Designing a minibinder against pyridoxamine 5'-phosphate oxidase

The chemical problem at this site is that oily and charged surfaces lie side by side. Our target, a bacterial pyridoxamine 5'-phosphate oxidase, presents aromatic and aliphatic side chains among lysines, arginines and glutamates, and a binder has to accommodate them all. Every structure and binding effect here is computed, and none is measured.

The target sequence is: MERNQLKRTILQFIQSHTLGVVATASADGRPEAAMVEFGETDDLEIIFDTFDASRKFQNLQNNDKVAFVIGGWESDITVQYEGLATIPEGEDLDRCKEYFFKKNPHAKKWETRPGIVFVKVAPTWIRYSDLGKDPWDVHELDFPLAT

We start from this 94-residue minibinder: GRERLTDPELLAAYRDVAAQVERILAANPEADDEPFRPLREAAAILRRILAEGEFSDEDVDDMRNFYFVGFDPFGDDPALARAAFRLFVLLERR

Folding the sequences together gives this model.
Amino acid sequence: MERNQLKRTILQFIQSHTLGVVATASADGRPEAAMVEFGETDDLEIIFDTFDASRKFQNLQNNDKVAFVIGGWESDITVQYEGLATIPEGEDLDRCKEYFFKKNPHAKKWETRPGIVFVKVAPTWIRYSDLGKDPWDVHELDFPLAT
Amino acid sequence: GRERLTDPELLAAYRDVAAQVERILAANPEADDEPFRPLREAAAILRRILAEGEFSDEDVDDMRNFYFVGFDPFGDDPALARAAFRLFVLLERR
């Protein structure tokens, strides 16, 4: 599958989902996985909210490495996703909120609650797997750093 | 619009989350800061739902926000985590 077509296929798949499993780790590598509501940008960045007192947010203060799994329970399609987290600010935060609330309008009620933070994840690697096909349809994208 | 709380599984799930939230608040009676404010809000909403025997779409939205965000600081409490997950699943399937 051509790279741009694969990006569109992945984007369409994750756009059809509101829930994913996020994995974070402490500074010393103790993992945590949790189900989160998420939004996405057209560049396959993932946005989620959390509470600044949460364990996942504490992990991200010392370890910016994140993984996601989206799909796989209700169909033969799964997206595995690795990326790096940042905390958006200013206009970048406003843009991230627009993407997040587009998919999660109920969360808008909590937008201004003290302690709410938004996390943006930039992808480094994504695998798209459709195990309903024979042979299995498995594709990977790498997102190298800018040169 | 409100829904009657007639499903015994859903009723038990609401009761369990309420019990766990109240237990945590009772163990921290003087805590009135973040993160305990969302717990007190959840307790009030859950008490009303259980007393009235009904819940609204807004109540479901509130339970989602508590599950995904408001209860996060208490993620090390396994009884709350289990109760909250069960309620979330049942509300998603209704």

Each design makes one mutation in the parent sequence, meaning the best binder so far, and is compared with it.

1. We begin with aspartate 62 to valine, in the binder's third helix, where Asp62 forms a salt bridge with the target's Lys109. The variant is predicted to lower affinity sharply. It has no reliable bound pose, so we cannot read its contacts, but the loss of the charge pair is a likely cause.

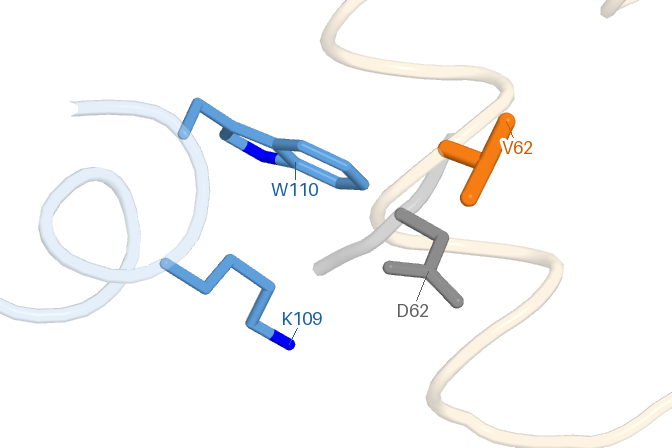
Aspartate 62 to valine near Lys109 and Trp110, with the old side chain gray, the new one orange and target residues blue. Here and below, any dashes link polar atoms that lie close in one sampled model; the text follows the consensus of the predictions, so the two can differ.

2. Next is asparagine 65 to glutamine. In the same helix, Asn65 hydrogen-bonds to the backbone of the target's His106 and rests against Trp110. Of the two sequences, the parent is the better predicted binder. Glutamine touches the target's Ala107 and Trp110 but loses the hydrogen bond, probably because the extra methylene carries its amide out of position.

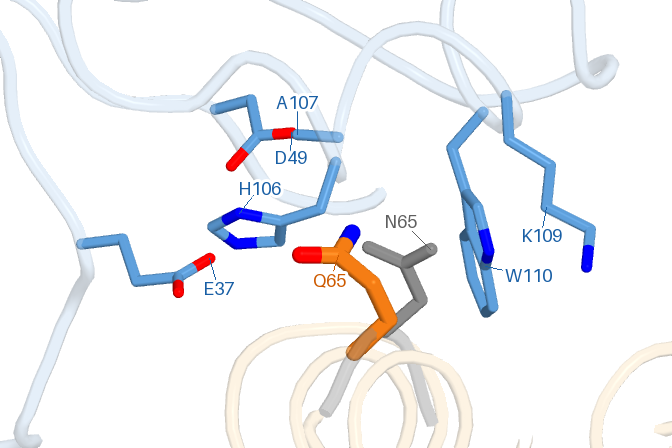
Asparagine 65 to glutamine, with the target's His106, Ala107 and Trp110.

3. In the second helix we change glutamate 34 to aspartate. Glu34 lies against the target's Phe51. The modelled interface is plausibly more stable, and this design becomes the parent sequence. Aspartate has the same charge and the same partner, so the contacts leave the gain unexplained.

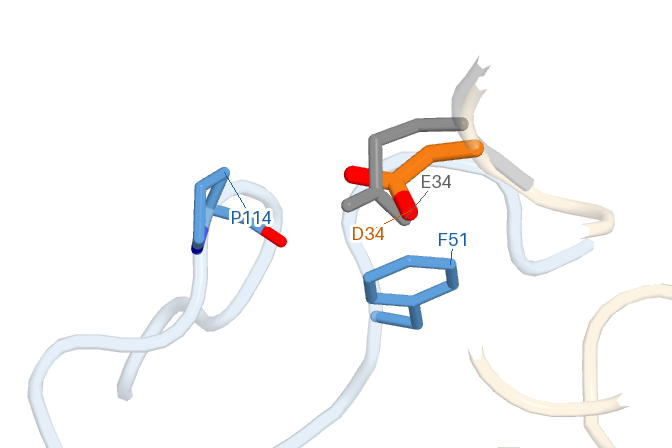
Glutamate 34 to aspartate, with the target's Phe51 and Pro114.

4. Now take arginine 64 to valine. From the third helix, Arg64 leans on the target's His106 and Glu37 and forms a salt bridge with the latter. The computed effect on binding is detrimental. Valine reaches only His106, which the binder's Asn65 now also presses against. That packing apparently cannot replace the charge pair.

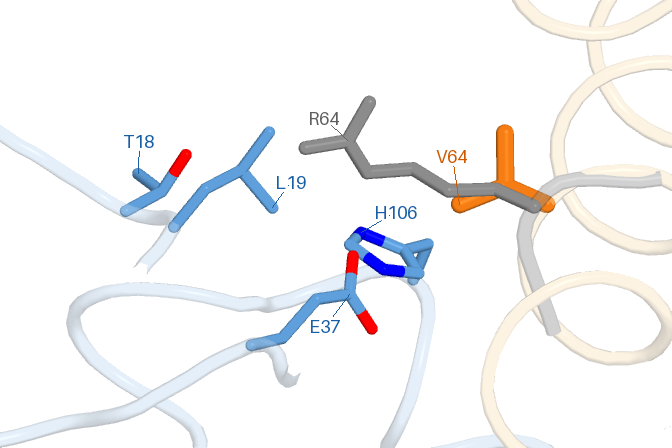
Arginine 64 to valine, with the target's Glu37 and His106.

5. One turn along, we try phenylalanine 68 to methionine. Phe68 sits on the target's Leu19, Met35, Val36 and Glu37. The prediction is lower affinity. Methionine keeps these partners, while elsewhere the binder's Val69 gains the target's Ile116 and its Pro38 leaves Phe51. A flexible chain may fill this patch less well than a flat ring.

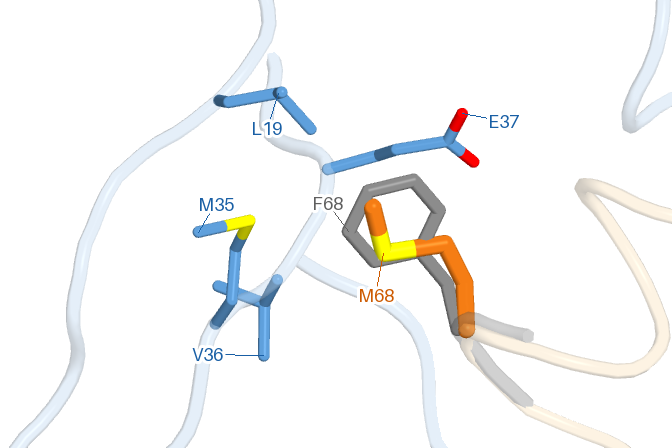
Phenylalanine 68 to methionine, with the target's Leu19, Met35, Val36 and Glu37.

6. Consider glutamate 41 to valine, in the second helix, where Glu41 makes a salt bridge with the target's Arg113. Between parent and variant, the prediction favors the parent by a wide margin. Valine only grazes Arg113, and although the binder's Val69 picks up the target's Ile116, the missing negative charge seems to matter more.

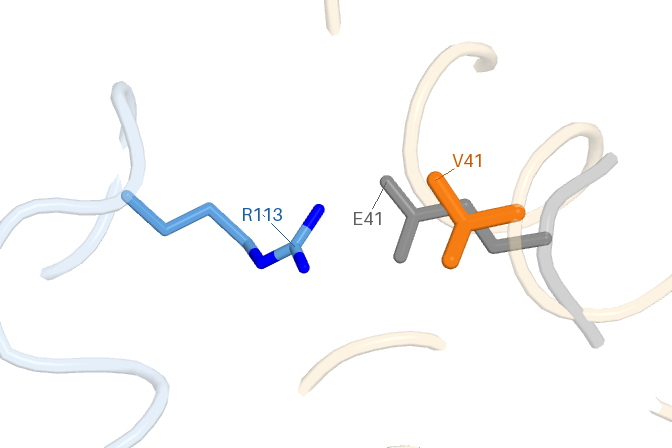
Glutamate 41 to valine, with the target's Arg113.

7. We return to an earlier position with aspartate 34 to tyrosine. Asp34 contacts the target's Phe51. In the model, the interface is plausibly as stable as before, and we keep aspartate. Tyrosine spreads over the target's Phe51, Ala53 and Gly115, and hydrogen-bonds to Asp52 and the backbone of Asp52 and Ala53. Added contacts need not mean better predicted binding.

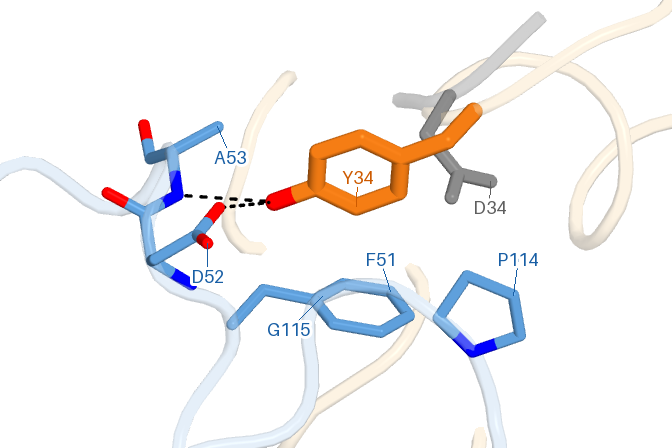
Aspartate 34 to tyrosine, with the target's Phe51, Asp52, Ala53 and Gly115.

8. Then comes phenylalanine 68 to tryptophan, at the target's patch of Leu19, Met35, Val36 and Glu37. The predicted effect is strongly detrimental. Tryptophan covers the patch and hydrogen-bonds to Glu37, but the binder's Arg64 loses its salt bridge to that residue, and its Asp72 loses a hydrogen bond to the target's Thr50. The larger ring probably disturbs its neighbors.

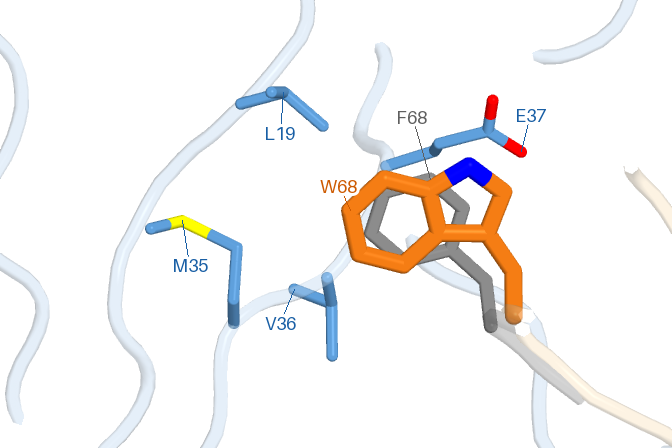
Tryptophan in place of phenylalanine 68, with the target's Leu19, Met35, Val36 and Glu37.

9. In the first helix we make tyrosine 14 to phenylalanine. Tyr14 has no lasting contact with the target. The variant is expected to preserve affinity, and the parent stays. Phenylalanine makes no lasting contact either, so the hydroxyl appears irrelevant to the interface.

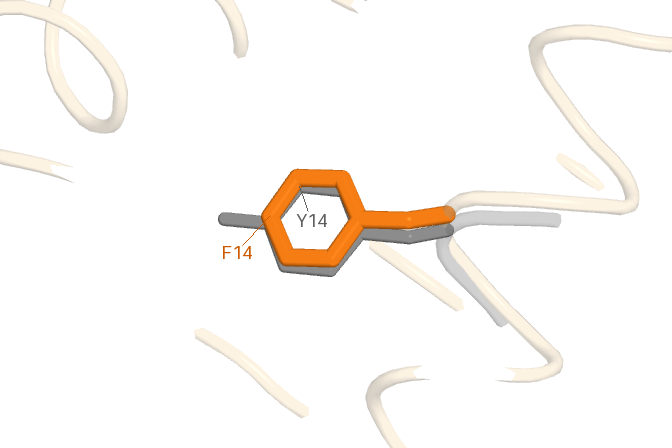
Tyrosine 14 to phenylalanine, with no target residue near enough to draw.

10. With glutamate 41 to lysine, we reverse the charge that pairs with the target's Arg113. Of the two, the parent is predicted to bind far better. Lysine finds no steady partner and may be repelled by the arginine. Read alongside valine, this suggests that the position needs an acid.

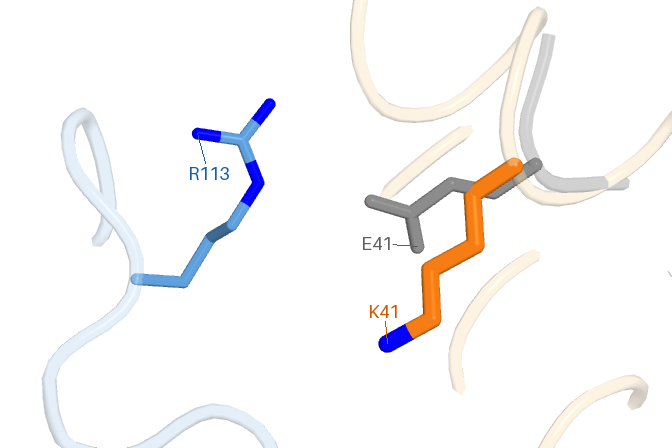
Glutamate 41 to lysine, with the target's Arg113.

11. Here we change glycine 70 to tyrosine. Gly70, in the third helix, just brushes the target's Trp110. The modelled interface is plausibly much less stable. No dependable pose emerges, so the reason is uncertain, but there may be no room for a ring here.

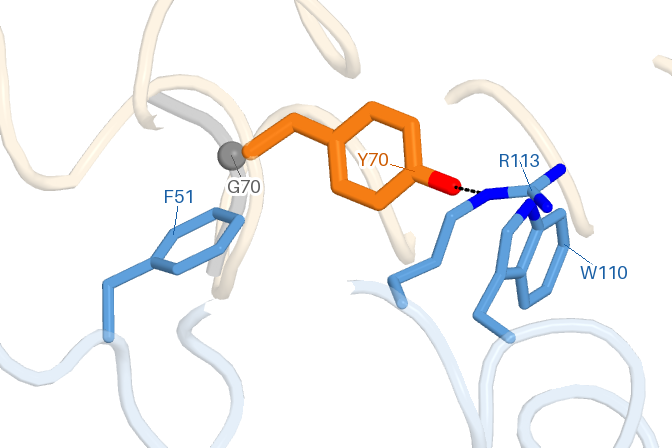
Glycine 70 to tyrosine, with the target's Phe51, Trp110 and Arg113.

12. Further along that helix is aspartate 72 to glutamate. Asp72 hydrogen-bonds to the target's Thr50, touches Ser54 and forms a salt bridge with Lys56. The computed effect is neutral, so we retain aspartate. Glutamate keeps those interactions, packs against Thr50 and adds a hydrogen bond to the backbone of the target's Phe51. Either length of acid seems to fit.

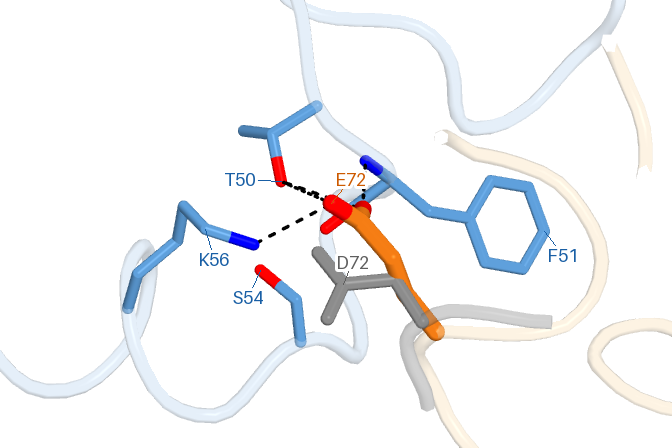
Aspartate 72 to glutamate, with the target's Thr50, Phe51, Ser54 and Lys56.

13. Now we try phenylalanine 68 to valine, replacing the ring that covers the target's Leu19, Met35, Val36 and Glu37. Predicted affinity falls steeply. Valine no longer reaches Leu19 or Met35, and the binder's Asp72 loses its hydrogen bond to the target's Thr50. With smaller, larger and more flexible residues all scoring below it, phenylalanine seems to match the shape of this patch.

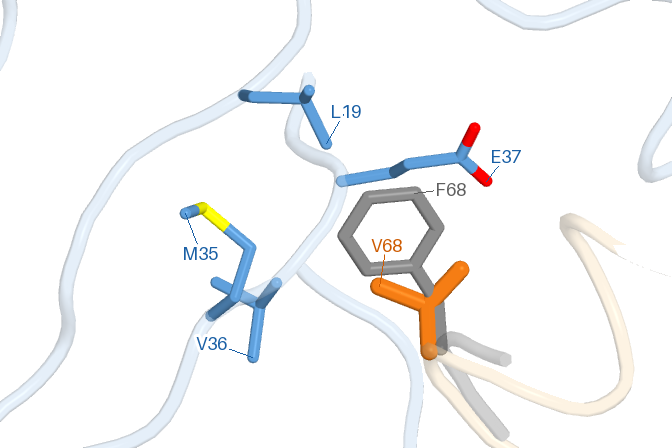
Phenylalanine 68 to valine, with the target's Leu19, Met35, Val36 and Glu37.

14. Nearby is phenylalanine 66 to valine. Phe66 rests on the target's Trp110. Of this pair, the better binder is expected to be the parent. Valine still touches Trp110, and the binder's Asn65 gains packing on the target's His106, but a small branched group probably covers the indole less well than a ring.

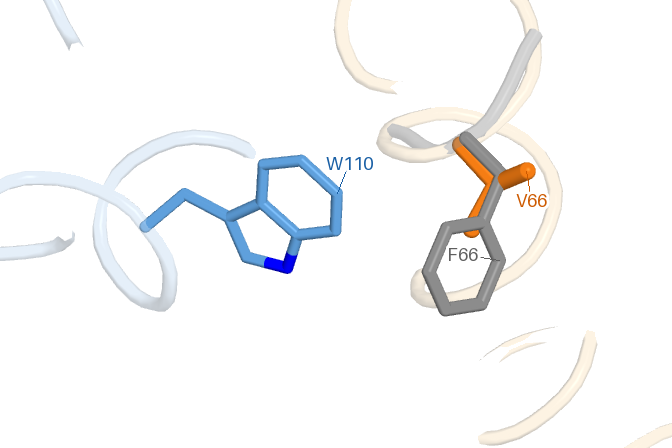
Phenylalanine 66 to valine, with the target's Trp110.

15. Take valine 69 to tryptophan. Val69, in the third helix, nestles among the target's Thr50, Phe51 and Trp110. The computed interface is plausibly far less stable. Tryptophan leaves Thr50 and reaches the target's Arg113 and Ile116, while the binder's Pro38, Asp72 and Pro73 lose their packing on Phe51, Ser54 and Ala53, respectively. Its bulk likely wedges the surfaces apart.

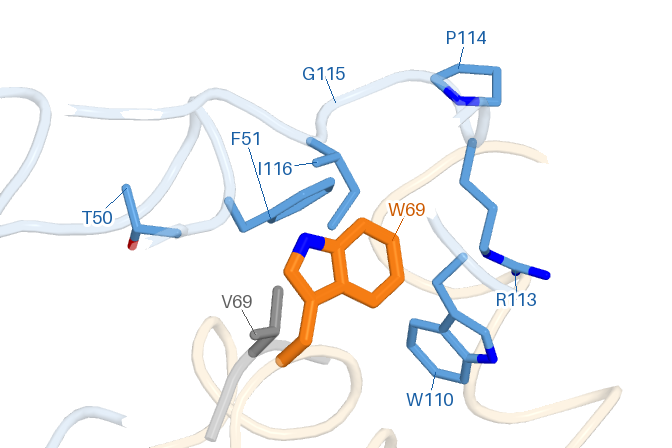
Valine 69 to tryptophan, with the target's Thr50, Phe51, Trp110, Arg113 and Ile116.

16. Back in the second helix, we make proline 38 to valine. Pro38 touches the target's Phe51. The predicted effect is favorable, and valine enters the parent sequence. It contacts the target's Trp110 and Arg113 as well as Phe51, and the binder's Asp34 now meets the target's Pro114. Fuller nonpolar packing is a likely reason, and removing proline may also steady the helix.

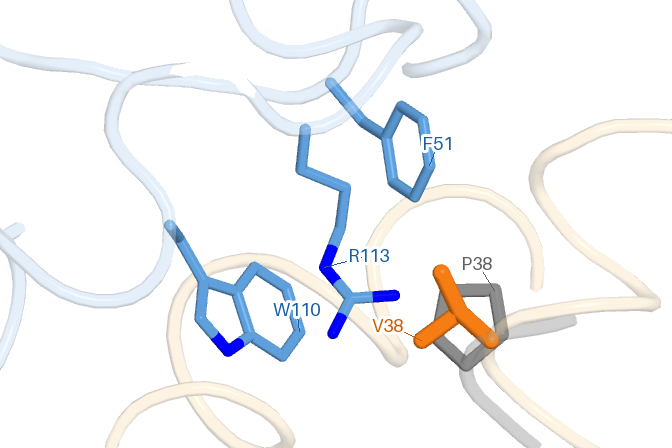
Proline 38 to valine, with the target's Phe51, Trp110 and Arg113.

17. In the loop after the third helix, we change glycine 75 to aspartate. Gly75 has no persistent target contact. The variant is predicted to enhance affinity, and we carry it forward. Asp75 takes over a salt bridge to the target's Arg55 from the binder's Asp76. The new pairing may be better placed, enough to offset the like charge of the target's nearby Glu32.

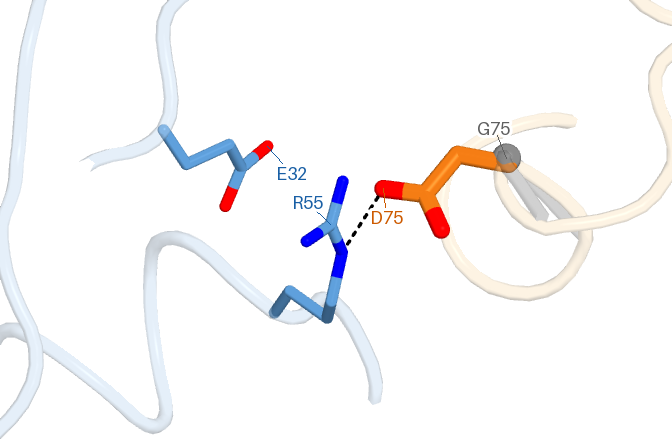
Glycine 75 to aspartate, with the target's Glu32 and Arg55.

18. We turn to aspartate 72 to asparagine. Asp72 engages the target's Thr50 and Ser54 and pairs with Lys56. Of the two, the parent again comes out as the better predicted binder. Asparagine keeps Thr50 and Ser54, but the salt bridge to Lys56 becomes a hydrogen bond. The binder's Asp34 and Val38 also lose the target's Pro114 and Arg113, respectively. Since glutamate is tolerated, charge appears to be what counts.

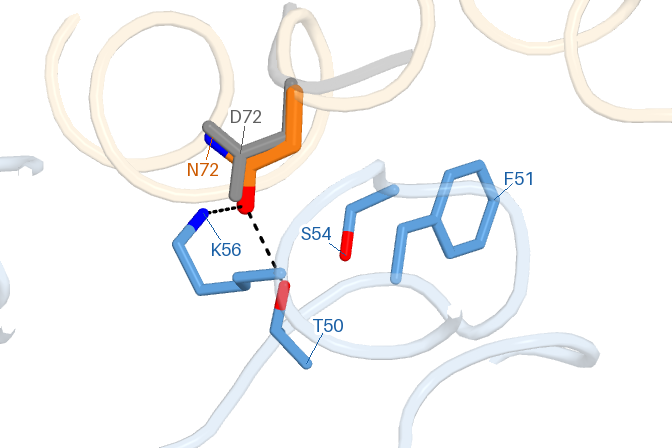
Aspartate 72 to asparagine, with the target's Thr50, Ser54 and Lys56.

The best overall is design 17, which combines glutamate 34 to aspartate, proline 38 to valine and glycine 75 to aspartate. It is predicted to bind far better than the starting design, with a confidently modelled interface.

Its sequence is: GRERLTDPELLAAYRDVAAQVERILAANPEADDDPFRVLREAAAILRRILAEGEFSDEDVDDMRNFYFVGFDPFDDDPALARAAFRLFVLLERR

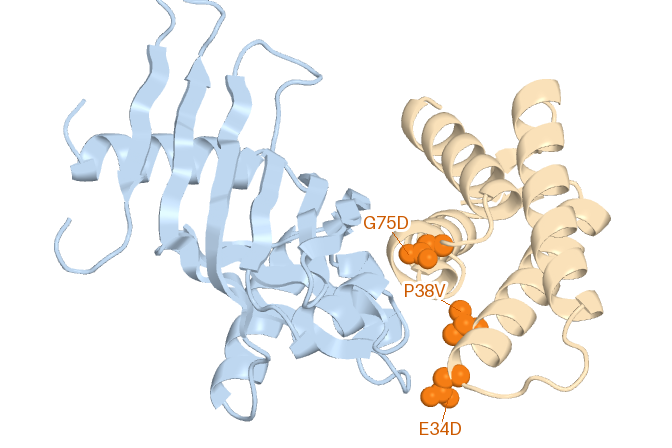
The final complex, with the target pale blue, the binder pale orange and side chains that differ from the start as orange spheres.

So what does this target want? The predictions favor a closely fitted nonpolar center. On the binder, that means phenylalanine at 68 over the target's Leu19 and Met35, phenylalanine at 66 against Trp110, and compact valines at 38 and 69 against Phe51 and Trp110. Asparagine at 65 supplies a hydrogen bond to the backbone of the target's His106.

Around that center, they favor complementary charges: binder acids at 41, 62, 72 and 75 facing the target's Arg113, Lys109, Lys56 and Arg55, and arginine at 64 facing its Glu37. Binder position 34 does about equally well with aspartate or tyrosine. The changes to avoid, by these predictions, are removing or reversing a paired charge, lengthening residue 65, shrinking the rings at 66 and 68, and adding bulk at 68, 69 or 70.